The starting design is an antibody Fv that sits across two helical stretches of its target, a TonB C-terminal domain-containing protein from Hirschia baltica. Structures and outcomes alike are computed rather than measured, with each effect on binding read from a predicted complex and the score of its interface.

Target: MLRMTLTIIAFLMTTHYTSAIANPESNDLKPVTVHDPSAQPTTPPNVEPLIEVLMQTRKSASCIVTLSVDIQGIPFDLTAKCDFAEYEPAAIEAMQSARFAPKFIYKTPVIRVGVEYPIELKM

Starting design: VH: QVQLVESGGNVVQPGRSLRLSCTASGFTISDSFMHWVRQAPDKGLEWVAIIYPVEDLKFYADSVKGRFTISRDNSKDTLYLQMNSLRAEDTAVYYCAKLSLYTTGGKGSAVWGQGTTVTVSS VL: DIQMTQSPSTLSASVGDRVTITCRASQSINKYLAWYQQKPGKAPKLLIYKASSLQSGVPSRFSGSGSGTEFTLTISGLQPDDFATYYCQQYQGYSTFGQGTKVEIK

Computed backbone of the complex, before any changes:
């Protein structure tokens, strides 16, 4: 009996945290919005929802999740594009569990938009 | 007609070993997150171990790490729990479970066996 | 290493009551929490998964809410069949159960 090789590849590029910089608790500065397509999470996504779809469908897929990150580092406005669309809800759920380090430009908190996260699911 | 049936529970002395089996019918065991969960007499549920559909990925409760091993034989649709260096506190009913709880837009699924009793006493 | 703490440990209630059980996680578990009902001598029965999703075949008087570290199971209009022990389970990767809440007839 042929055995299927299960491989789940999530591209996790861990950059060094900027958390060594003191994080202002409160400030009067309005957040600015920046385009940051290469922002990387500090808490990786939970891949288990994607594993469940993979085992149900037995189909490999490539996904890109596009999201925004708020000033606390929490994902919002997530959308997913997958070459097998059944993965799209699970890809969104996986990335909702991810967390990002809060970002500042000088002392101004930053909302990041246009963040892209590629996910590869291979049987 | 999805079913899990545990077997292999026994009365043993501390320090001995025992292997539990859990046979699946109505589904393929390698396609699922499979768990062992135990319950001591008049106590609550205690999670023991998980094996992922990816065969080499396993996690254990701290209380059993290094002593217990979860495994499966896909040709027999059977899940195993090898229990070494048994202690009195391992006395419990042992359940196997298929838990599909991450589903997005789909339905959750939980299948539990009836349990098998392990008693560790001197 | 995540601890799950349920409250109360025991709860006395009458048929028709609204019953609330709380589960607290020692760290954020997102929404990866399940609720189970267990009767003596029986395996647990799944009621709620992903904090608030009602399992198929479970009566609508059961509901769940919460995310992060605080979660609640509510039974609206308690029925005789609902006298049982209830457990929460976190399943963010590995798993941990709460210690249980026994719901008894007042």
């Amino acid at each position: 009996m042929l055995r299927m090789t299960l491989t789940i590849i999530a591209f996790l590029m861990t950059t060094h945290y900027t958390s060594a910089i003191a994080n202002p608790e409160s400030n009067d500065l309005k957040p600015v919005t920046v385009h940051d397509p290469s922002a990387q999470p500090t808490t990786p996504p939970n891949v288990e929802p994607l594993i469940e779809v993979l085992m149900q469908t037995r189909k490999s897929a490539s996904c890109i999740v596009t999201l925004s990150v708020d000033i606390q580092g929490i994902p919002f406005d997530l959308t997913a594009k997958c070459d097998f669309a059944e993965y799209e809800p699970a890809a969104i759920e996986a990335m909702q569990s991810a967390r990002f380090a809060p970002k500042f430009i000088y002392k101004t908190p930053v909302i990041r938009v246009g963040v892209e996260y590629p996910i590869e699911l291979k049987m | 007609q999805v079913q899990l049936v545990e077997s292999g529970g026994n009365v043993v002395q501390p320090g001995r070993s025992l292997r539990l089996s859990c046979t699946a019918s109505g589904f393929t065991i390698s396609d699922s997150f499979m768990h062992w969960v135990r319950q001591a007499p008049d106590k609550g549920l205690e999670w023991v171990a998980i094996i992922y559909p990816v065969e080499d990925l396993k996690f254990y409760a701290d209380s059993v790490k290094g002593r217990f091993t979860i495994s499966r034989d896909n040709s027999k649709d059977t899940l195993y729990l090898q229990m070494n260096s048994l202690r009195a506190e391992d006395t419990a009913v042992y359940y196997c479970a298929k838990l599909s709880l991450y589903t997005t837009g789909g339905k959750g699924s939980a299948v539990w066996g009836q349990g098998t009793t392990v008693t560790v006493s001197s | 290493d995540i601890q799950m703490t349920q409250s109360p440990s025991t709860l006395s209630a009458s048929v028709g009551d609204r019953v609330t059980i709380t589960c607290r996680a020692s760290q954020s578990i997102n929404k990866y929490l399940a609720w189970y009902q267990q009767k003596p001598g029986k395996a647990p029965k799944l009621l709620i998964y992903k904090a608030s999703s009602l399992q198929s075949g479970v009566p609508s008087r059961f509901s769940g809410s919460g995310s992060g570290t605080e979660f609640t199971l509510t039974i609206s209009g308690l029925q005789p069949d609902d006298f049982a022990t209830y457990y929460c389970q976190q399943y963010q990767g590995y798993s941990t159960f709460g210690q249980g809440t026994k719901v008894e007839i007042k």

Numbering is sequential along each chain. Heavy-chain Phe33, Tyr52, Pro53 and Tyr102 cover the target helix carrying Glu48, Pro49, Ile51, Glu52 and Met55. The CDR-H3 backbone hydrogen-bonds to target Glu52, and heavy-chain Asp31 forms a salt bridge with target Arg58. Light-chain Tyr32 and Gln92 meet the target's loop residue Asn46, while light-chain Tyr32 and Lys50 and heavy-chain Thr104 converge on Glu93 in the other helix.

Round 1 combines heavy-chain L101D with light-chain K50G and is far inferior to the start by the score. Leu101 donated a backbone hydrogen bond to target Glu52, and Lys50 paired with target Glu93. The variant cannot be placed with confidence. Adding a negative charge and removing a positive one probably suits this acidic surface poorly.

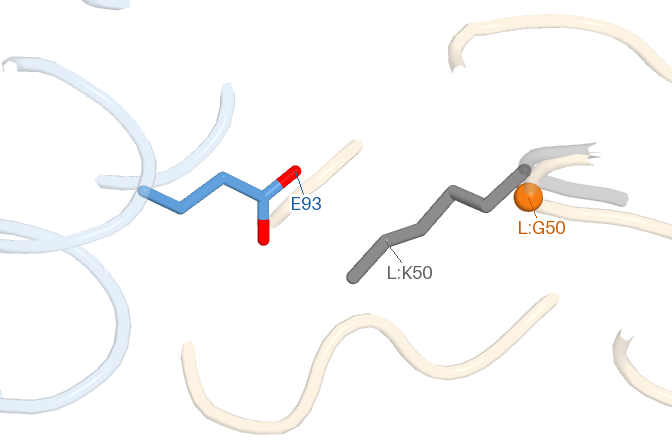
Light-chain K50G near target Glu93, with the variant laid onto the earlier pose; in close-ups the old side chain is gray, the new one orange and target residues blue. The close-ups each come from a single predicted structure, whose polar contacts are dashed; the text follows the consensus of the predictions, so the two can differ.

In round 2, heavy-chain Y102T and T103V are predicted to be very harmful. Both original residues bonded to target Glu52 through the backbone, and the Tyr102 ring lay against Glu48, Pro49 and Glu52. No reliable pose emerges. Threonine is probably too small to replace that ring, though the valine may contribute too.

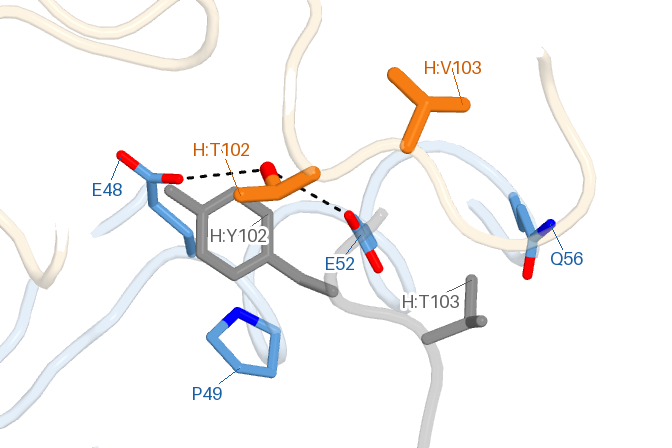
Heavy-chain Y102T and T103V with target Glu48, Pro49, Glu52 and Gln56.

Heavy-chain S100N and T103Y, in round 3, are expected to hurt. Ser100 only grazed target Glu52, while Thr103 made a backbone hydrogen bond to it. The new pose is uncertain, but either substitution might disturb the loop shape that presents the backbone to this glutamate.

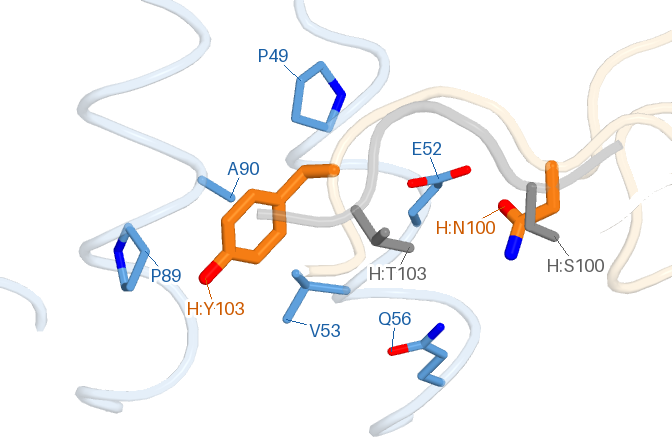
Heavy-chain T103Y and S100N with target Pro49, Glu52, Val53, Gln56, Pro89 and Ala90.

Round 4 tries heavy-chain Y52F with S100T, and the pair is markedly inferior by the score, with no dependable pose. Tyr52 rested on target Glu48 and Ile51 and hydrogen-bonded to Glu48. Phenylalanine keeps the ring but lacks the hydroxyl, a plausible cost that cannot be separated from the branching added at position 100, beside target Glu52.

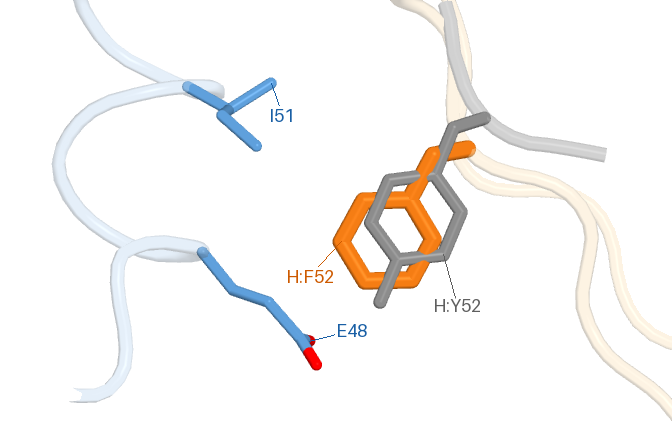
Heavy-chain Y52F with target Glu48 and Ile51.

Round 5 makes heavy-chain E55A and Y102F, which are predicted to be harmless but no real gain, so the start remains the running best. Phe102 keeps the tyrosine's contacts with target Glu48, Pro49 and Glu52, suggesting that the hydroxyl is dispensable here. Ala55 brushes target Met4, where Glu55 had no steady partner, and heavy-chain Thr104 loses target Pro89 and Glu93.

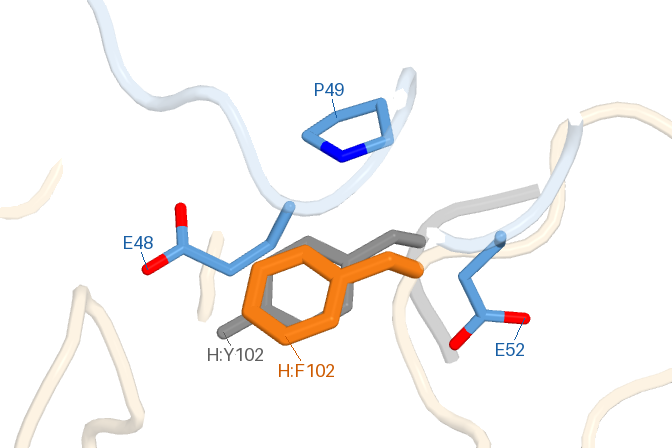
Heavy-chain Y102F with target Glu48, Pro49 and Glu52.

Round 6 brings light-chain S28P and Y32K, which are expected to help and become the running best. Ser28 had no steady contact, whereas Pro28 nestles against target Ile74 and makes a backbone hydrogen bond to Arg99. Lys32 replaces the tyrosine's Asn46 contact and Glu93 hydrogen bond with a salt bridge to Glu93. A stiffer CDR-L1 and a complementary charge could both matter.

The pose also shifts. Heavy-chain Tyr52 moves its hydrogen bond from target Glu48 to Asn46, Val54 gains target Ile51, and Tyr102 and Thr103 give up contacts with target Glu52.

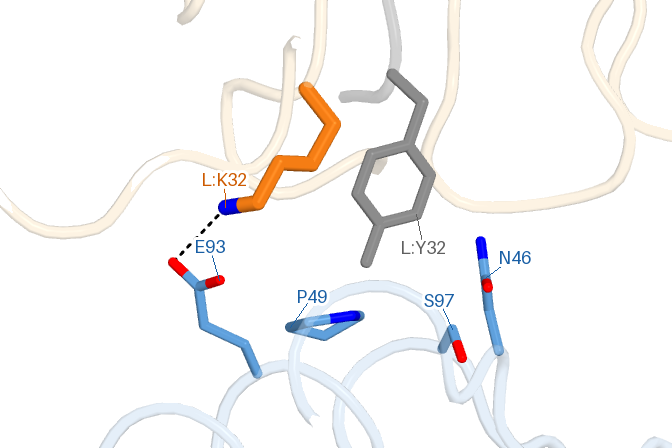
Light-chain Y32K with target Asn46, Pro49, Glu93 and Ser97.

With heavy-chain V54F and light-chain Y91L, round 7 is predicted to be strongly harmful. Val54 sat against target Ile51, and the Tyr91 backbone bonded to target Asn46. The model finds no convincing placement. Phenylalanine may fit the valine's spot poorly, or losing the Tyr91 ring may reshape CDR-L3.

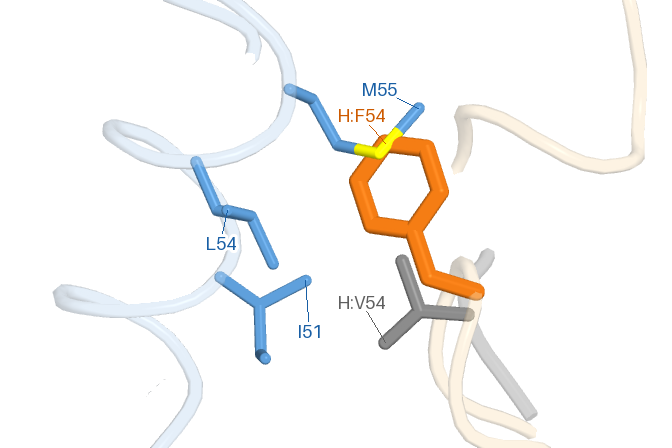
Heavy-chain V54F, laid onto the earlier pose, with target Ile51, Leu54 and Met55.

Round 8 pairs heavy-chain D31S with light-chain G93L and is far inferior by the score, leaving the pose unresolved. Serine cannot reproduce the salt bridge from Asp31 to target Arg58. Gly93 lay just within reach of target Asn46, where leucine might crowd the interface or strain a turn that needs glycine's flexibility.

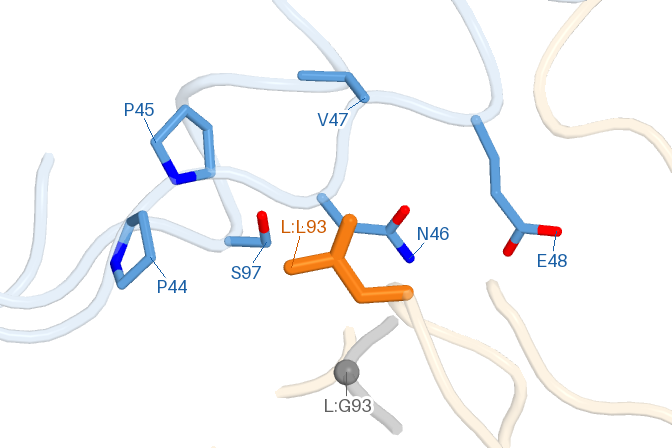
Light-chain G93L, laid onto the earlier pose, with the target stretch from Pro44 to Glu48 and Ser97.

In round 9, heavy-chain V54D and light-chain P28D are expected to hurt badly. Val54 touched target Ile51, and Pro28 engaged target Ile74 and Arg99. No trustworthy pose results. Each aspartate puts a charge where a nonpolar side chain met an isoleucine, which is likely to be unfavorable.

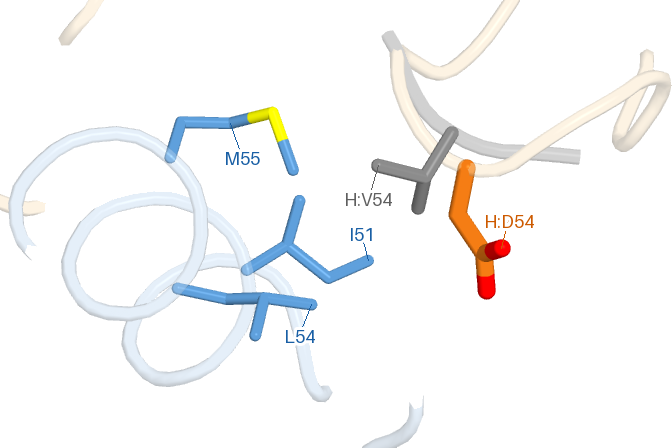
Heavy-chain V54D with target Ile51, Leu54 and Met55.

Round 10, heavy-chain E55P with Y102H, is superior by the score and takes over as the running best. Tyr102 had been lying on target Glu48, Pro49 and Glu93. His102 covers Glu48, Pro49 and Glu52, hydrogen-bonds to Glu48 and restores the backbone bond to Glu52. A ring that can also donate a hydrogen bond seems well suited to this acidic spot. Position 55 has no steady contact before or after, though proline could help by stiffening CDR-H2.

Elsewhere, heavy-chain Tyr52 returns to target Glu48, Thr103 regains Glu52 and Val54 leaves Ile51, while light-chain Lys50 pairs with target Glu93.

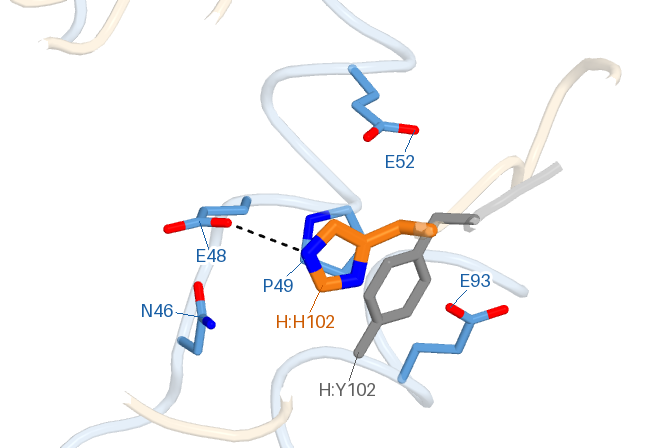
Heavy-chain Y102H with target Asn46, Glu48, Pro49, Glu52 and Glu93.

Heavy-chain T104P and light-chain N30I make up round 11 and are predicted to be very harmful. Pro104 adds target Pro49 and Pro89 to the threonine's Ala90 contact. Ile30 touches target Gln96, Ser97 and Arg99 but lacks the asparagine's hydrogen bond to the Gln96 backbone. Light-chain Pro28 also loses both Ile74 and Arg99, so the added packing may not make up for a dislodged CDR-L1.

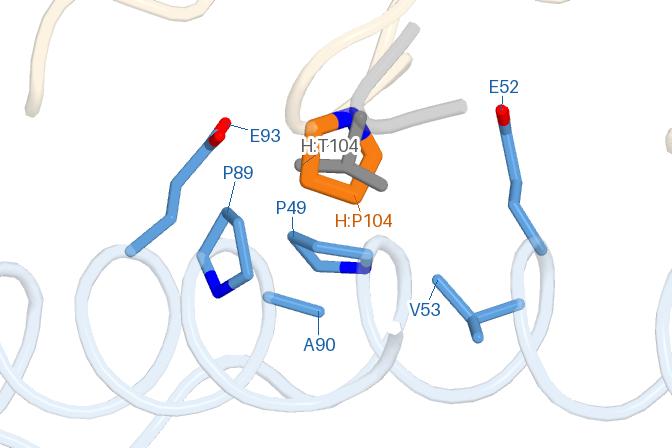
Heavy-chain T104P with target Pro49, Glu52, Val53, Pro89, Ala90 and Glu93.

Round 12 tests heavy-chain L101F with light-chain Y91L and comes out greatly inferior by the score, without a credible pose. Leu101 and Tyr91 only skimmed target Glu52 and Asn46, respectively, so the contacts do not explain this. Y91L also appeared in round 7, which hints that the tyrosine supports the antibody's own structure, though it is never changed alone.

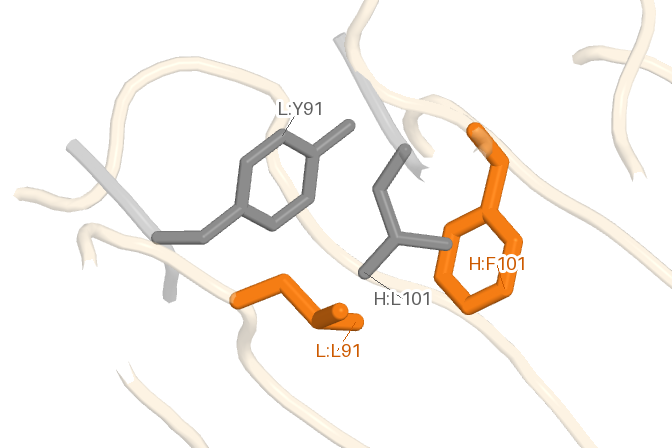
Light-chain Y91L and heavy-chain L101F, with no target residue close enough to be drawn.

Round 13 replaces two prolines through heavy-chain P55I and light-chain P28I, and is expected to hurt severely. Pro55 had no steady partner, while Pro28 held target Ile74 and Arg99. The complex is no longer modelled with confidence. Since isoleucine is also nonpolar, proline's shape or backbone restraint may be what counts at one or both sites.

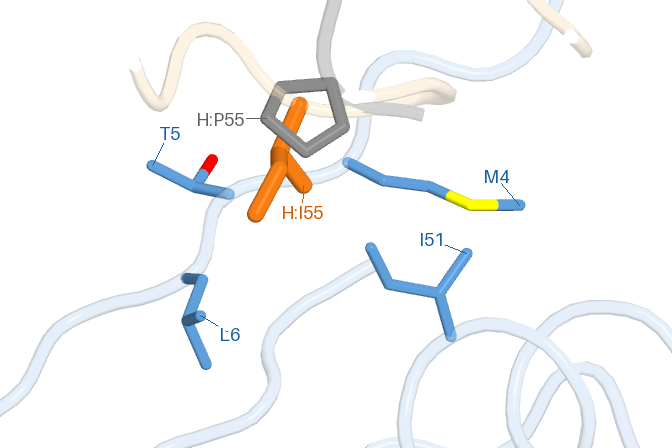
Heavy-chain P55I with target Met4, Thr5, Leu6 and Ile51.

In round 14, heavy-chain L57G and T104L are predicted to be helpful and are carried forward in the running best. Position 57 makes no steady contact as either residue. Thr104 met only target Ala90, whereas the longer Leu104 also lies along Glu93, probably against the nonpolar stem of its side chain. Light-chain Gln27 gains packing with target Arg99, and heavy-chain Val54 trades Met55 for Ile51. The gain comes despite heavy-chain His102 losing its packing with Glu52 and light-chain Lys50 losing its salt bridge.

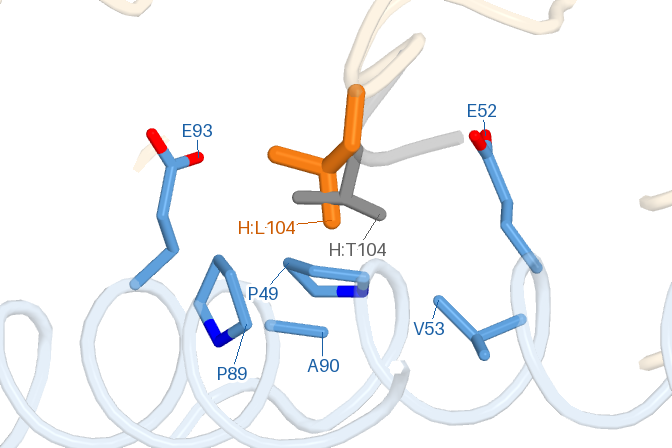
Heavy-chain T104L with target Pro49, Glu52, Val53, Pro89, Ala90 and Glu93.

Round 15 introduces heavy-chain L104S and light-chain Q92G, a pair far inferior by the score. Ser104 keeps neither of the leucine's contacts, and Gly92 retains the backbone bond to target Asn46 but loses Ser97. Light-chain Gln27 lets go of target Arg99, and Pro28 of Ile74. CDR-H3 regains backbone bonds to target Glu52, but these apparently cannot offset the losses.

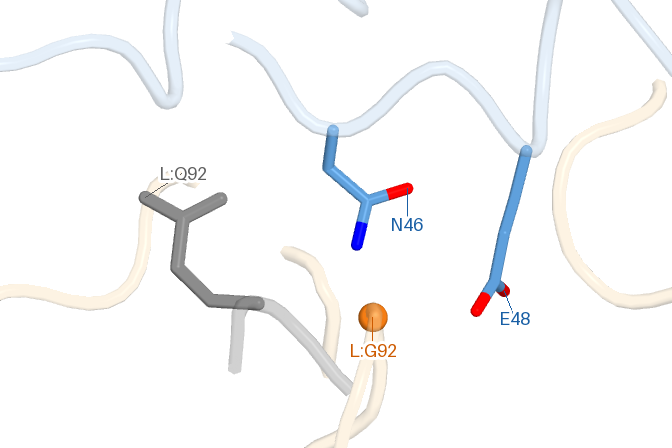
Light-chain Q92G with target Asn46 and Glu48, the old binder laid onto the new pose.

For round 16, heavy-chain D31N and F33Y are predicted to do substantial harm, and the placement becomes unreliable. Asp31 touched target Met55 and paired with Arg58, and asparagine, like serine earlier, removes its charge. Phe33 fitted against target Glu48, Ile51 and Glu52, where an extra hydroxyl may lack room.

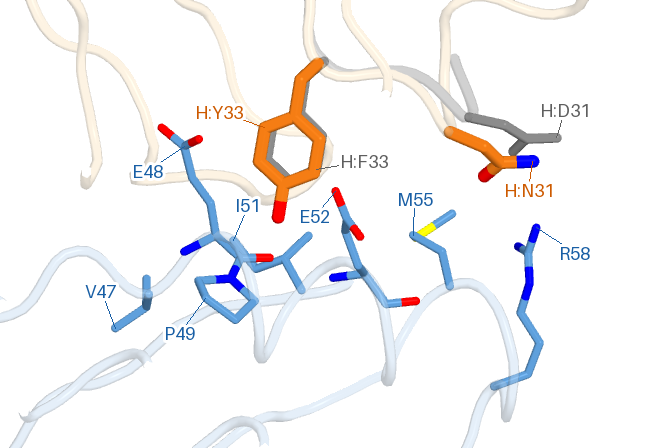
Heavy-chain F33Y and D31N, laid onto the earlier pose, with target residues including Glu48, Ile51, Glu52, Met55 and Arg58.

The best design overall comes from round 14. It carries heavy-chain E55P, L57G, Y102H and T104L with light-chain S28P and Y32K, is far superior to the start by the score, and has a confidently predicted interface.

Final design: VH: QVQLVESGGNVVQPGRSLRLSCTASGFTISDSFMHWVRQAPDKGLEWVAIIYPVPDGKFYADSVKGRFTISRDNSKDTLYLQMNSLRAEDTAVYYCAKLSLHTLGGKGSAVWGQGTTVTVSS VL: DIQMTQSPSTLSASVGDRVTITCRASQPINKKLAWYQQKPGKAPKLLIYKASSLQSGVPSRFSGSGSGTEFTLTISGLQPDDFATYYCQQYQGYSTFGQGTKVEIK

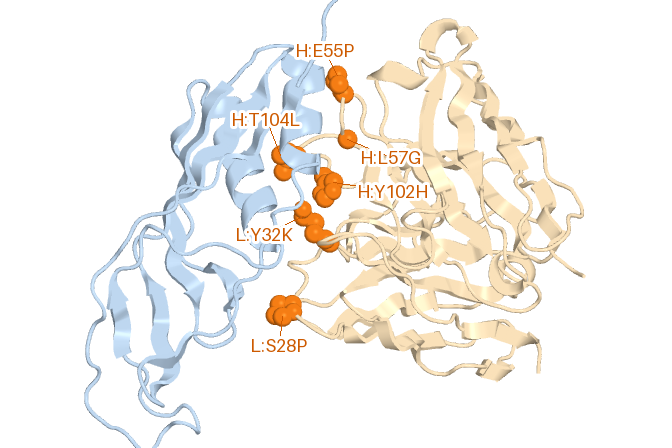
The whole final complex, with the target pale blue, the binder pale orange and side chains that differ from the start as orange spheres.

Because substitutions came in pairs, preferences at single positions are inferences. On the target helix from Glu48 to Met55, the predictions favor close packing from heavy-chain Phe33, Pro53 and a compact, nonpolar Val54. They also favor rings that hydrogen-bond to Glu48, namely heavy-chain Tyr52 and His102, and an acid at heavy-chain 31 for target Arg58.

At target Ala90 and Glu93, the favored partners are a leucine at heavy-chain 104 and a positive charge at light-chain 32. Light-chain Gln27 and Pro28 extend the interface to target Arg99 and Ile74, while the polar Asn30 and Gln92 cover target Gln96, Ser97 and Asn46.

The predictions argue against adding acids beside the target's glutamates or isoleucines, neutralizing heavy-chain Asp31, removing the ring at heavy-chain 102 or light-chain 91, and replacing light-chain Pro28. Heavy-chain 100, 101 and 103 also look best left alone. Above all, avoid gaining local contacts at the expense of CDR-L1's hold on Ile74 and Arg99.